# Mutating a minibinder against a Eubacteriales RNA-binding protein

The target, an RNA-binding protein from Eubacteriales (possibly a single domain of it): MVIYEQGGLVKSLSGHDKNEIFVILREEGEYLYLADGKTRTSDKPKRKNKKHVQIIHVKKEELNQKLVQGLPVTDVEIKTFIRHFKREN

The starting design, a 92-residue minibinder: MKKEFTLRITVKNEKLKNLDEERREDLINELKQVIAPFLKPYPKILMLKPEEDKVKIIITIEAEEEKEKEIKELKEKIKKEVEKVIEEFLSQ

The site centered on the target's strand from I55 to K60. Binder strand 2 paired with it through backbone hydrogen bonds and also reached the target helix carrying F81, H84 and F85. Binder helix 2 lay against target H57 and the target's N-terminal residues.

All structures and binding outcomes here are model predictions, not measurements. Each variant was built on, and compared with, the best design so far, called the incumbent.

## L48->K

Binder L48, in strand 2, shared a backbone hydrogen bond with target H57. With lysine there, the variant ranked far lower, and no reliable binding pose emerged. Lysine can make the same backbone bond, so that contact does not explain the loss.

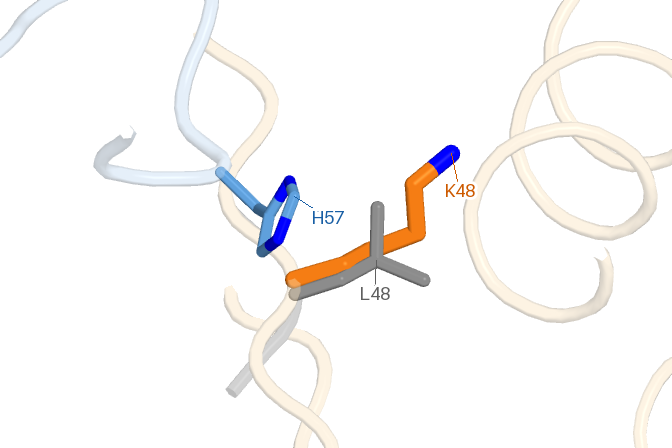
L48->K near target H57, overlaid on the incumbent's pose, with the old side chain gray, the new one orange and target residues blue. Only one of the repeated predictions is pictured each time, with dashes for its possible hydrogen bonds; a bond that most other predictions lack is treated as absent in the text.

## A36->E

Binder A36, in helix 2, had no stable contact with the target. Glutamate ranked higher and joined the incumbent. It formed a salt bridge with target K59, beyond alanine's reach, which apparently outweighed sitting near the like charge of target E61.

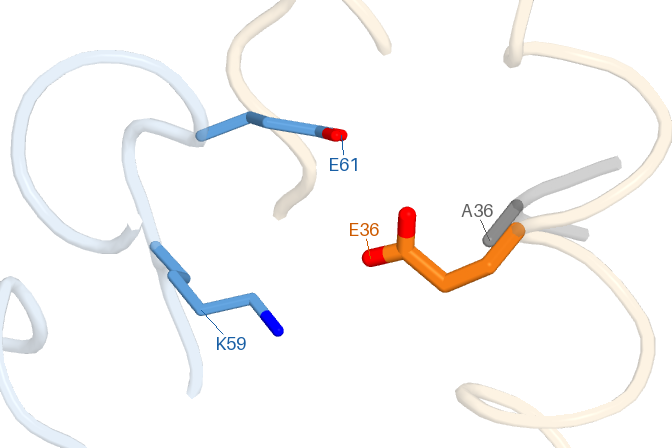
A36->E with target K59 and E61.

## K32->R

Binder K32, in helix 2, formed a salt bridge with target E5. Arginine ranked about level and was not kept. It made the same bridge, suggesting that either positive side chain served.

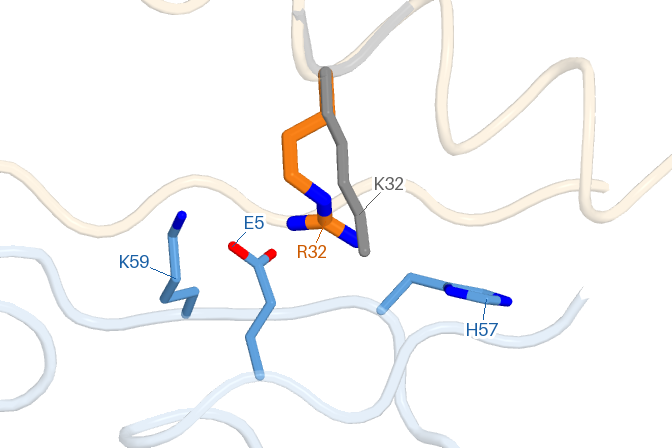
K32->R with target E5, H57 and K59.

## I28->E

Binder I28, also in helix 2, rested against target H57. The glutamate variant ranked far lower and lacked a dependable pose. A charged group was probably a poor substitute for hydrocarbon against the histidine ring.

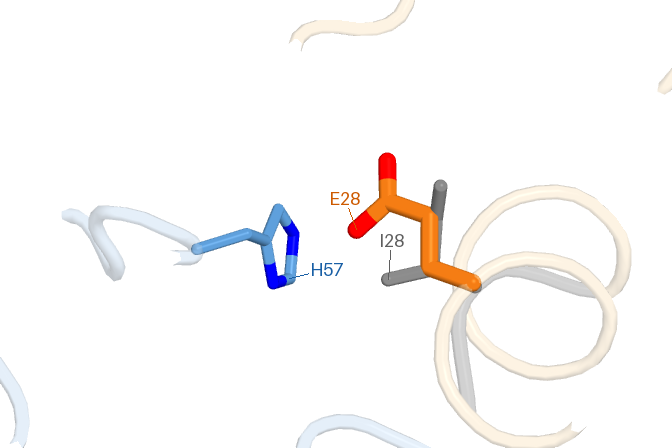
I28->E near target H57, overlaid on the incumbent's pose.

## I28->T

Threonine next replaced the isoleucine touching target H57. It too ranked far lower, with the binder's placement uncertain. Threonine keeps isoleucine's branching but is smaller and polar, so avoiding charge was apparently not enough.

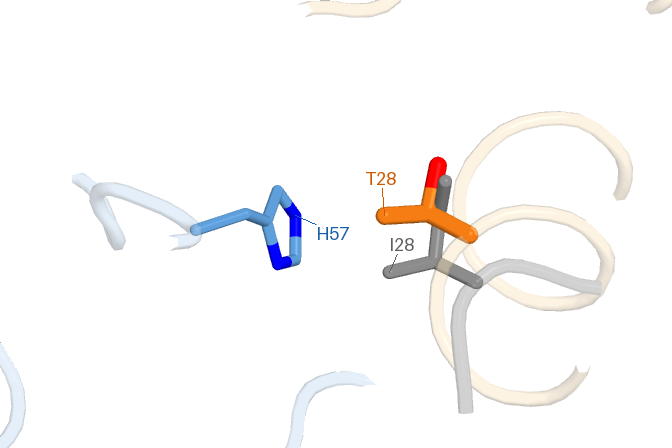
I28->T with target H57.

## D26->L and L46->E

Binder D26, in helix 2, hydrogen-bonded to the backbone of target M1, while L46, in strand 2, paired backbones with target K59. The double mutant ranked far lower and had no convincing pose. Leucine's side chain cannot hydrogen-bond, and glutamate favors strands less than leucine does, so either mutation could have been responsible.

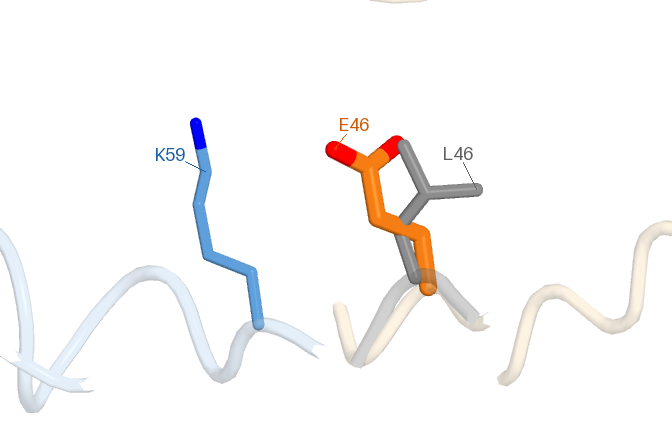
L46->E with target K59.

## N29->Y and M47->F

Binder N29, in helix 2, hydrogen-bonded to the target's M1 backbone and touched I3. Binder M47, in strand 2, nestled against target V58, F85 and N89. Together the mutations ranked far lower, leaving the complex unresolved. Either ring might have crowded the interface, but this variant could not separate them.

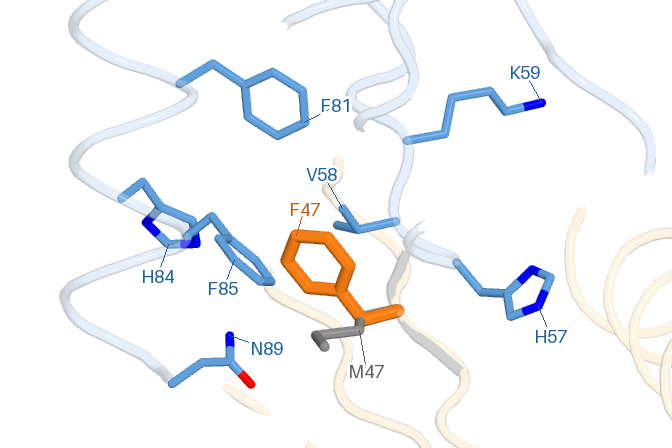
M47->F near target V58, F85 and N89, overlaid on the incumbent's pose.

## R8->Y and I28->L

Binder R8, in strand 1, formed a salt bridge with target E88, and I28 lay against target H57. This pair ranked lower. Y8 hydrogen-bonded to E88, and L28 still packed against H57. Losing the charge pair or reshaping the packing could account for the drop. Unlike the polar replacements at 28, leucine was compatible with a defined pose.

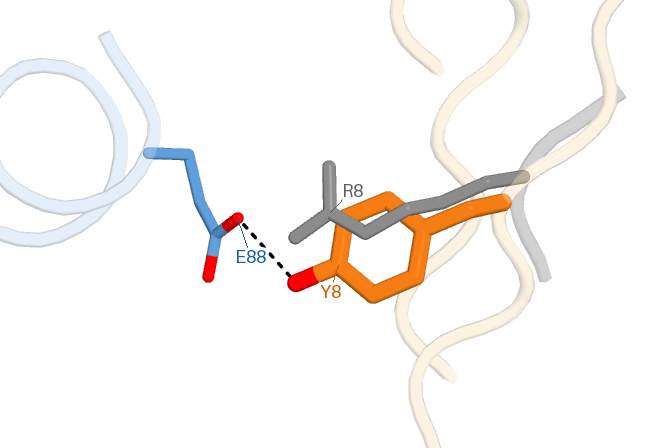
R8->Y with target E88.

## E25->K

Binder E25, in helix 2, touched target V2 and hydrogen-bonded to H57. Reversing its charge left the variant ranked far lower, without a trustworthy pose. Lysine cannot accept a hydrogen bond as glutamate does, and may also have been repelled by the target's nearby N-terminus.

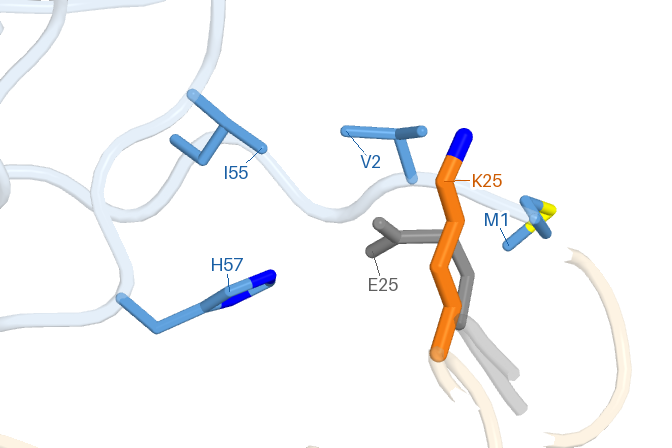
E25->K with target M1, V2, I55 and H57.

## M47->F

Here phenylalanine alone replaced the binder methionine lying against target V58, F85 and N89. The variant ranked far lower, and its docking was uncertain. On this incumbent, the mutation was thus harmful without N29->Y, perhaps because a rigid ring adapts less readily than methionine.

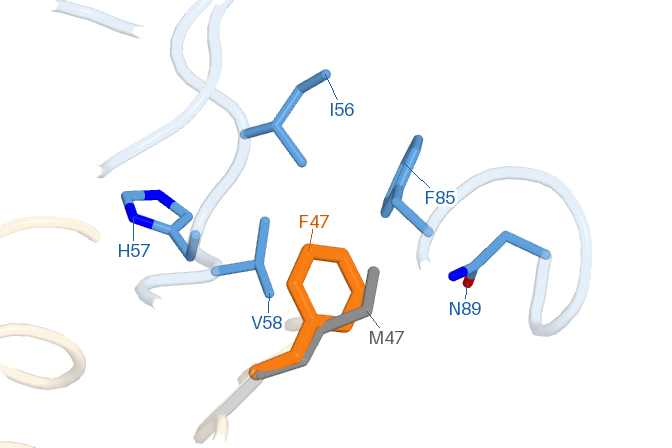
M47->F near target V58, F85 and N89, overlaid on the incumbent's pose.

## N29->D

Binder N29 bonded to the target's M1 backbone and leaned on I3. Although similar in shape, aspartate ranked far lower and gave no reliable complex. It lacks asparagine's hydrogen-bond donor and puts charge beside a nonpolar residue, both plausible costs.

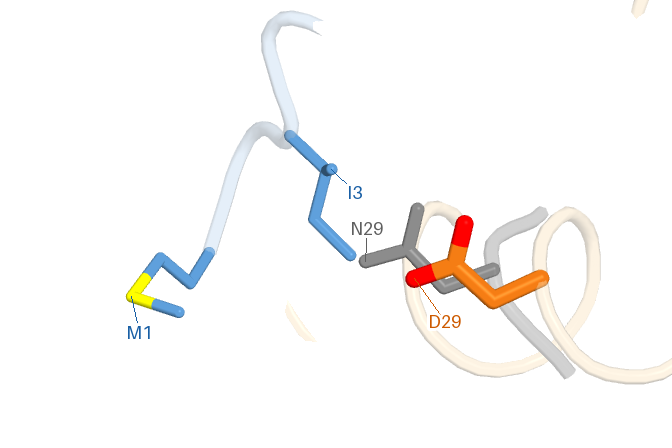
N29->D with target M1 and I3.

## I28->N

Asparagine took the place of binder I28 against target H57. The design ranked far lower, with no settled pose. Together with glutamate and threonine, this suggested that the position needed a nonpolar side chain.

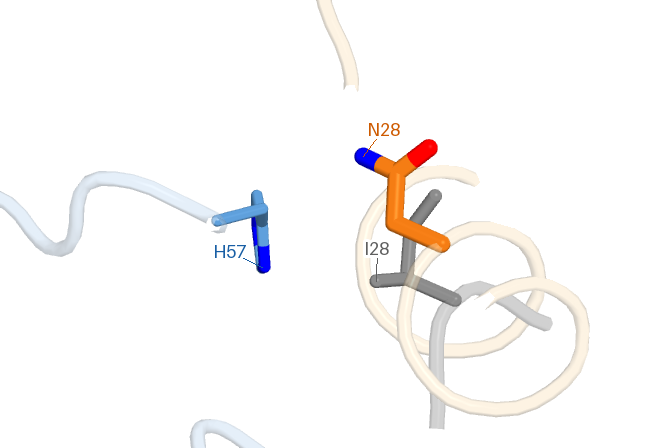
I28->N with target H57.

## M47->Y

Binder M47, packed against target V58, F85 and N89, became tyrosine. The result ranked far lower and could not be placed with confidence. Like phenylalanine, tyrosine may have been hard for this incumbent to accommodate.

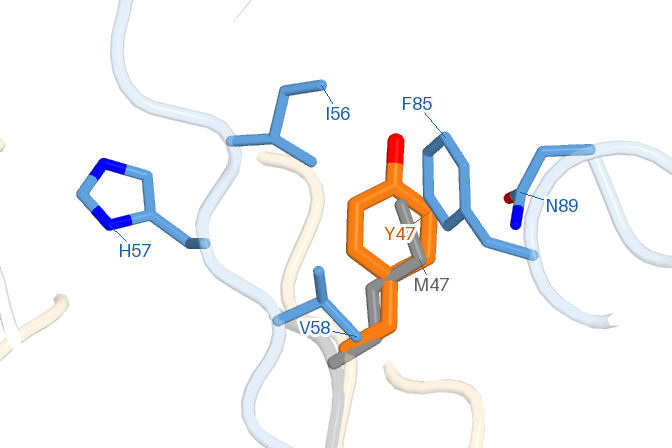
M47->Y with target V58, F85 and N89.

## E36->K and I45->W

Binder E36 bridged to target K59 and sat near E61, while I45, in strand 2, packed against target K60, F81 and H84. The combination ranked far lower, with no credible pose. Lysine would face a like charge at K59, and tryptophan might overfill isoleucine's space, but neither was tested alone.

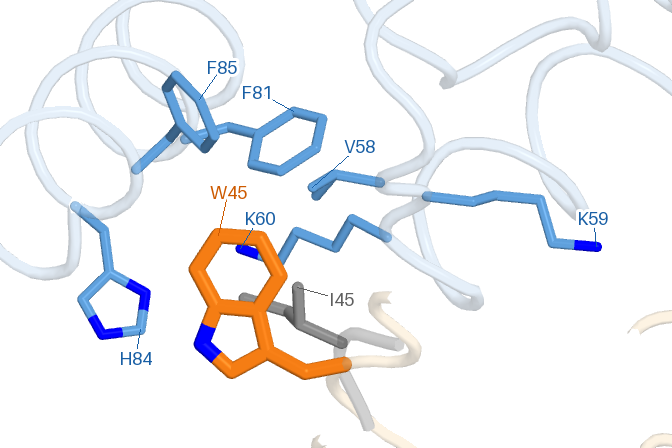
I45->W with target K60, F81 and H84.

## L48->K on the E36 design

Lysine again replaced binder L48, the backbone partner of target H57, now with E36 present. The variant ranked far lower and again lacked a firm pose. The contacts offered no explanation, though leucine may have helped hold the binder's own strand in place.

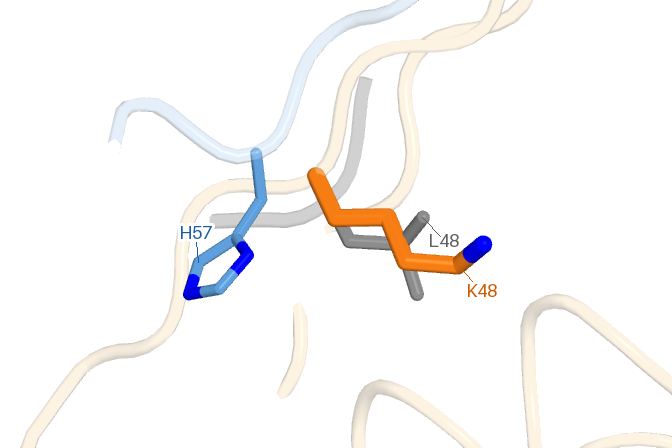
L48->K near target H57, overlaid on the incumbent's pose.

## N29->D and E36->G

Binder N29 contacted target M1 and I3, and E36 paired with target K59. Changing both produced a design that ranked far lower and had no clear binding mode. N29->D had done as much alone, so any cost of glycine, which cannot form the salt bridge and tends to loosen helices, was hidden.

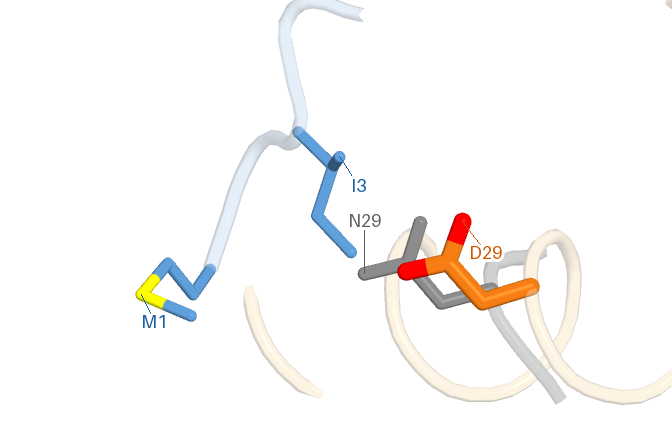
N29->D with target M1 and I3.

## E30->Q and K40->P

Neither binder E30, in helix 2, nor K40, in a loop, touched the target consistently. The variant ranked higher, and both mutations were carried forward. The new residues made no lasting target contact either, and binder T60 stopped packing against target H84, so contacts did not explain the gain. Proline may have stiffened the loop before strand 2, but the credit could not be divided.

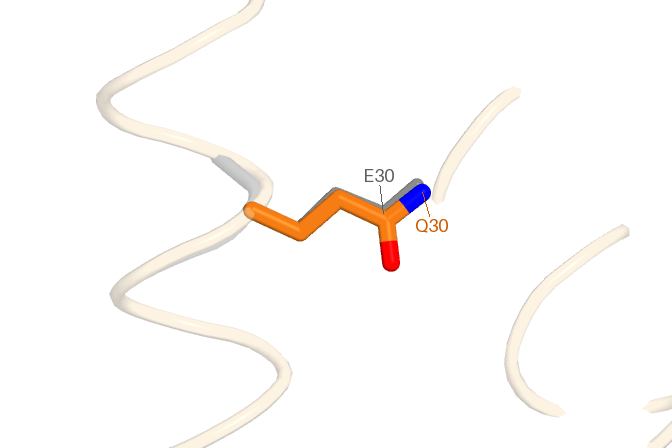
E30->Q, with no target residue close enough to be drawn.

## K44->W

Binder K44, in strand 2, lay against target E61 and shared a backbone hydrogen bond with it. Tryptophan ranked far higher, giving a new incumbent. W44 kept both interactions and also packed against target K59. Its broad ring probably covered the hydrocarbon stems of these charged residues better than lysine could.

Elsewhere, binder K32 gave up its bridge to target E5 to pack against and hydrogen-bond with H57. Binder T60 regained its packing against target H84, and E36 no longer sat close to target E61. These shifts may also have contributed.

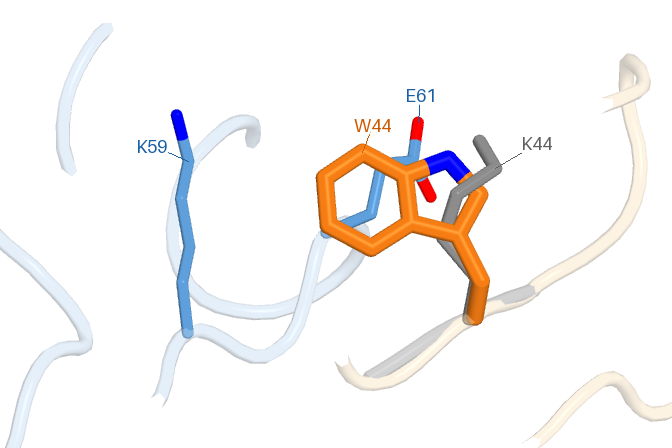
K44->W with target K59 and E61.

## M47->F on the W44 design

Binder M47 still lay against target V58, F85 and N89 when phenylalanine was tried again. This time the ranking was essentially unchanged, and methionine stayed. F47 kept those neighbors and added target I56 and H57, while binder E4 gained a hydrogen bond to target H84. However, binder I45 and T60 lost their packing against H84, and binder K49 lost its hydrogen bond to N89. The intervening mutations may have steadied the complex enough to tolerate the ring.

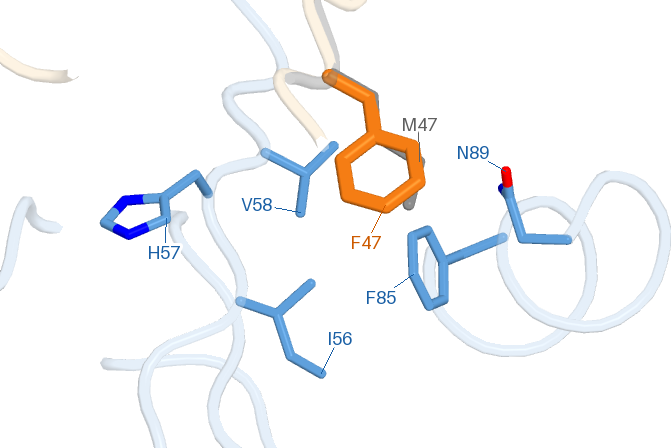
M47->F with target I56, H57, V58, F85 and N89.

## The resulting design

The best design carried E30->Q, A36->E, K40->P and K44->W. It ranked far higher than the start, with a confidently predicted interface.

Its sequence: MKKEFTLRITVKNEKLKNLDEERREDLINQLKQVIEPFLPPYPWILMLKPEEDKVKIIITIEAEEEKEKEIKELKEKIKKEVEKVIEEFLSQ

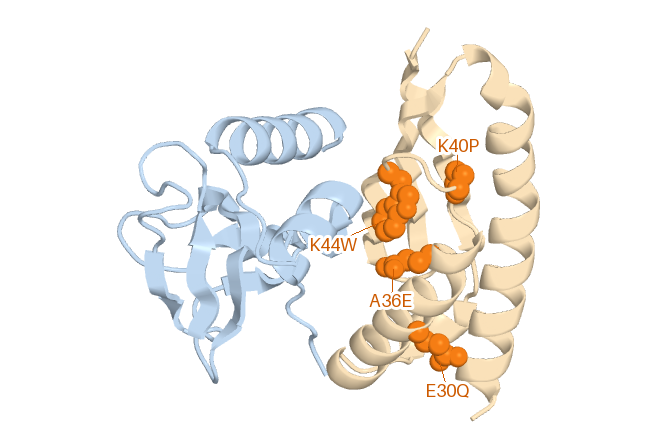
The whole final complex, with the target pale blue, the binder pale orange and the side chains that differ from the start as orange spheres.

## What this target wants from a binder

The predictions favor a strand that pairs with target H57, K59 and E61 through the backbones of binder residues 48, 46 and 44. Tryptophan at 44, covering K59 and E61, gave the largest gain. The remaining strand positions were best left nonpolar: I45 against target F81 and H84, M47 against V58 and F85, and leucines at 46 and 48, although 45 and 46 were changed only in double mutants.

Along helix 2, the predictions favor glutamate at 36 for target K59, isoleucine at 28 against H57, glutamate at 25 to hydrogen-bond with H57, and neutral asparagine at 29 for the M1 backbone. Lysine and arginine served equally at 32 when compared. Binder D26 and R8, facing target M1 and E88, are reasonable to keep, and Q30 with P40 helped as a pair without contacting the target.

The changes they disfavor are polar residues at 28, lysine at 25 or 48, and aspartate at 29. Aromatic rings at 47 were costly on an earlier incumbent, and phenylalanine was at best neutral later, so a mutation's predicted effect can depend on the design that receives it.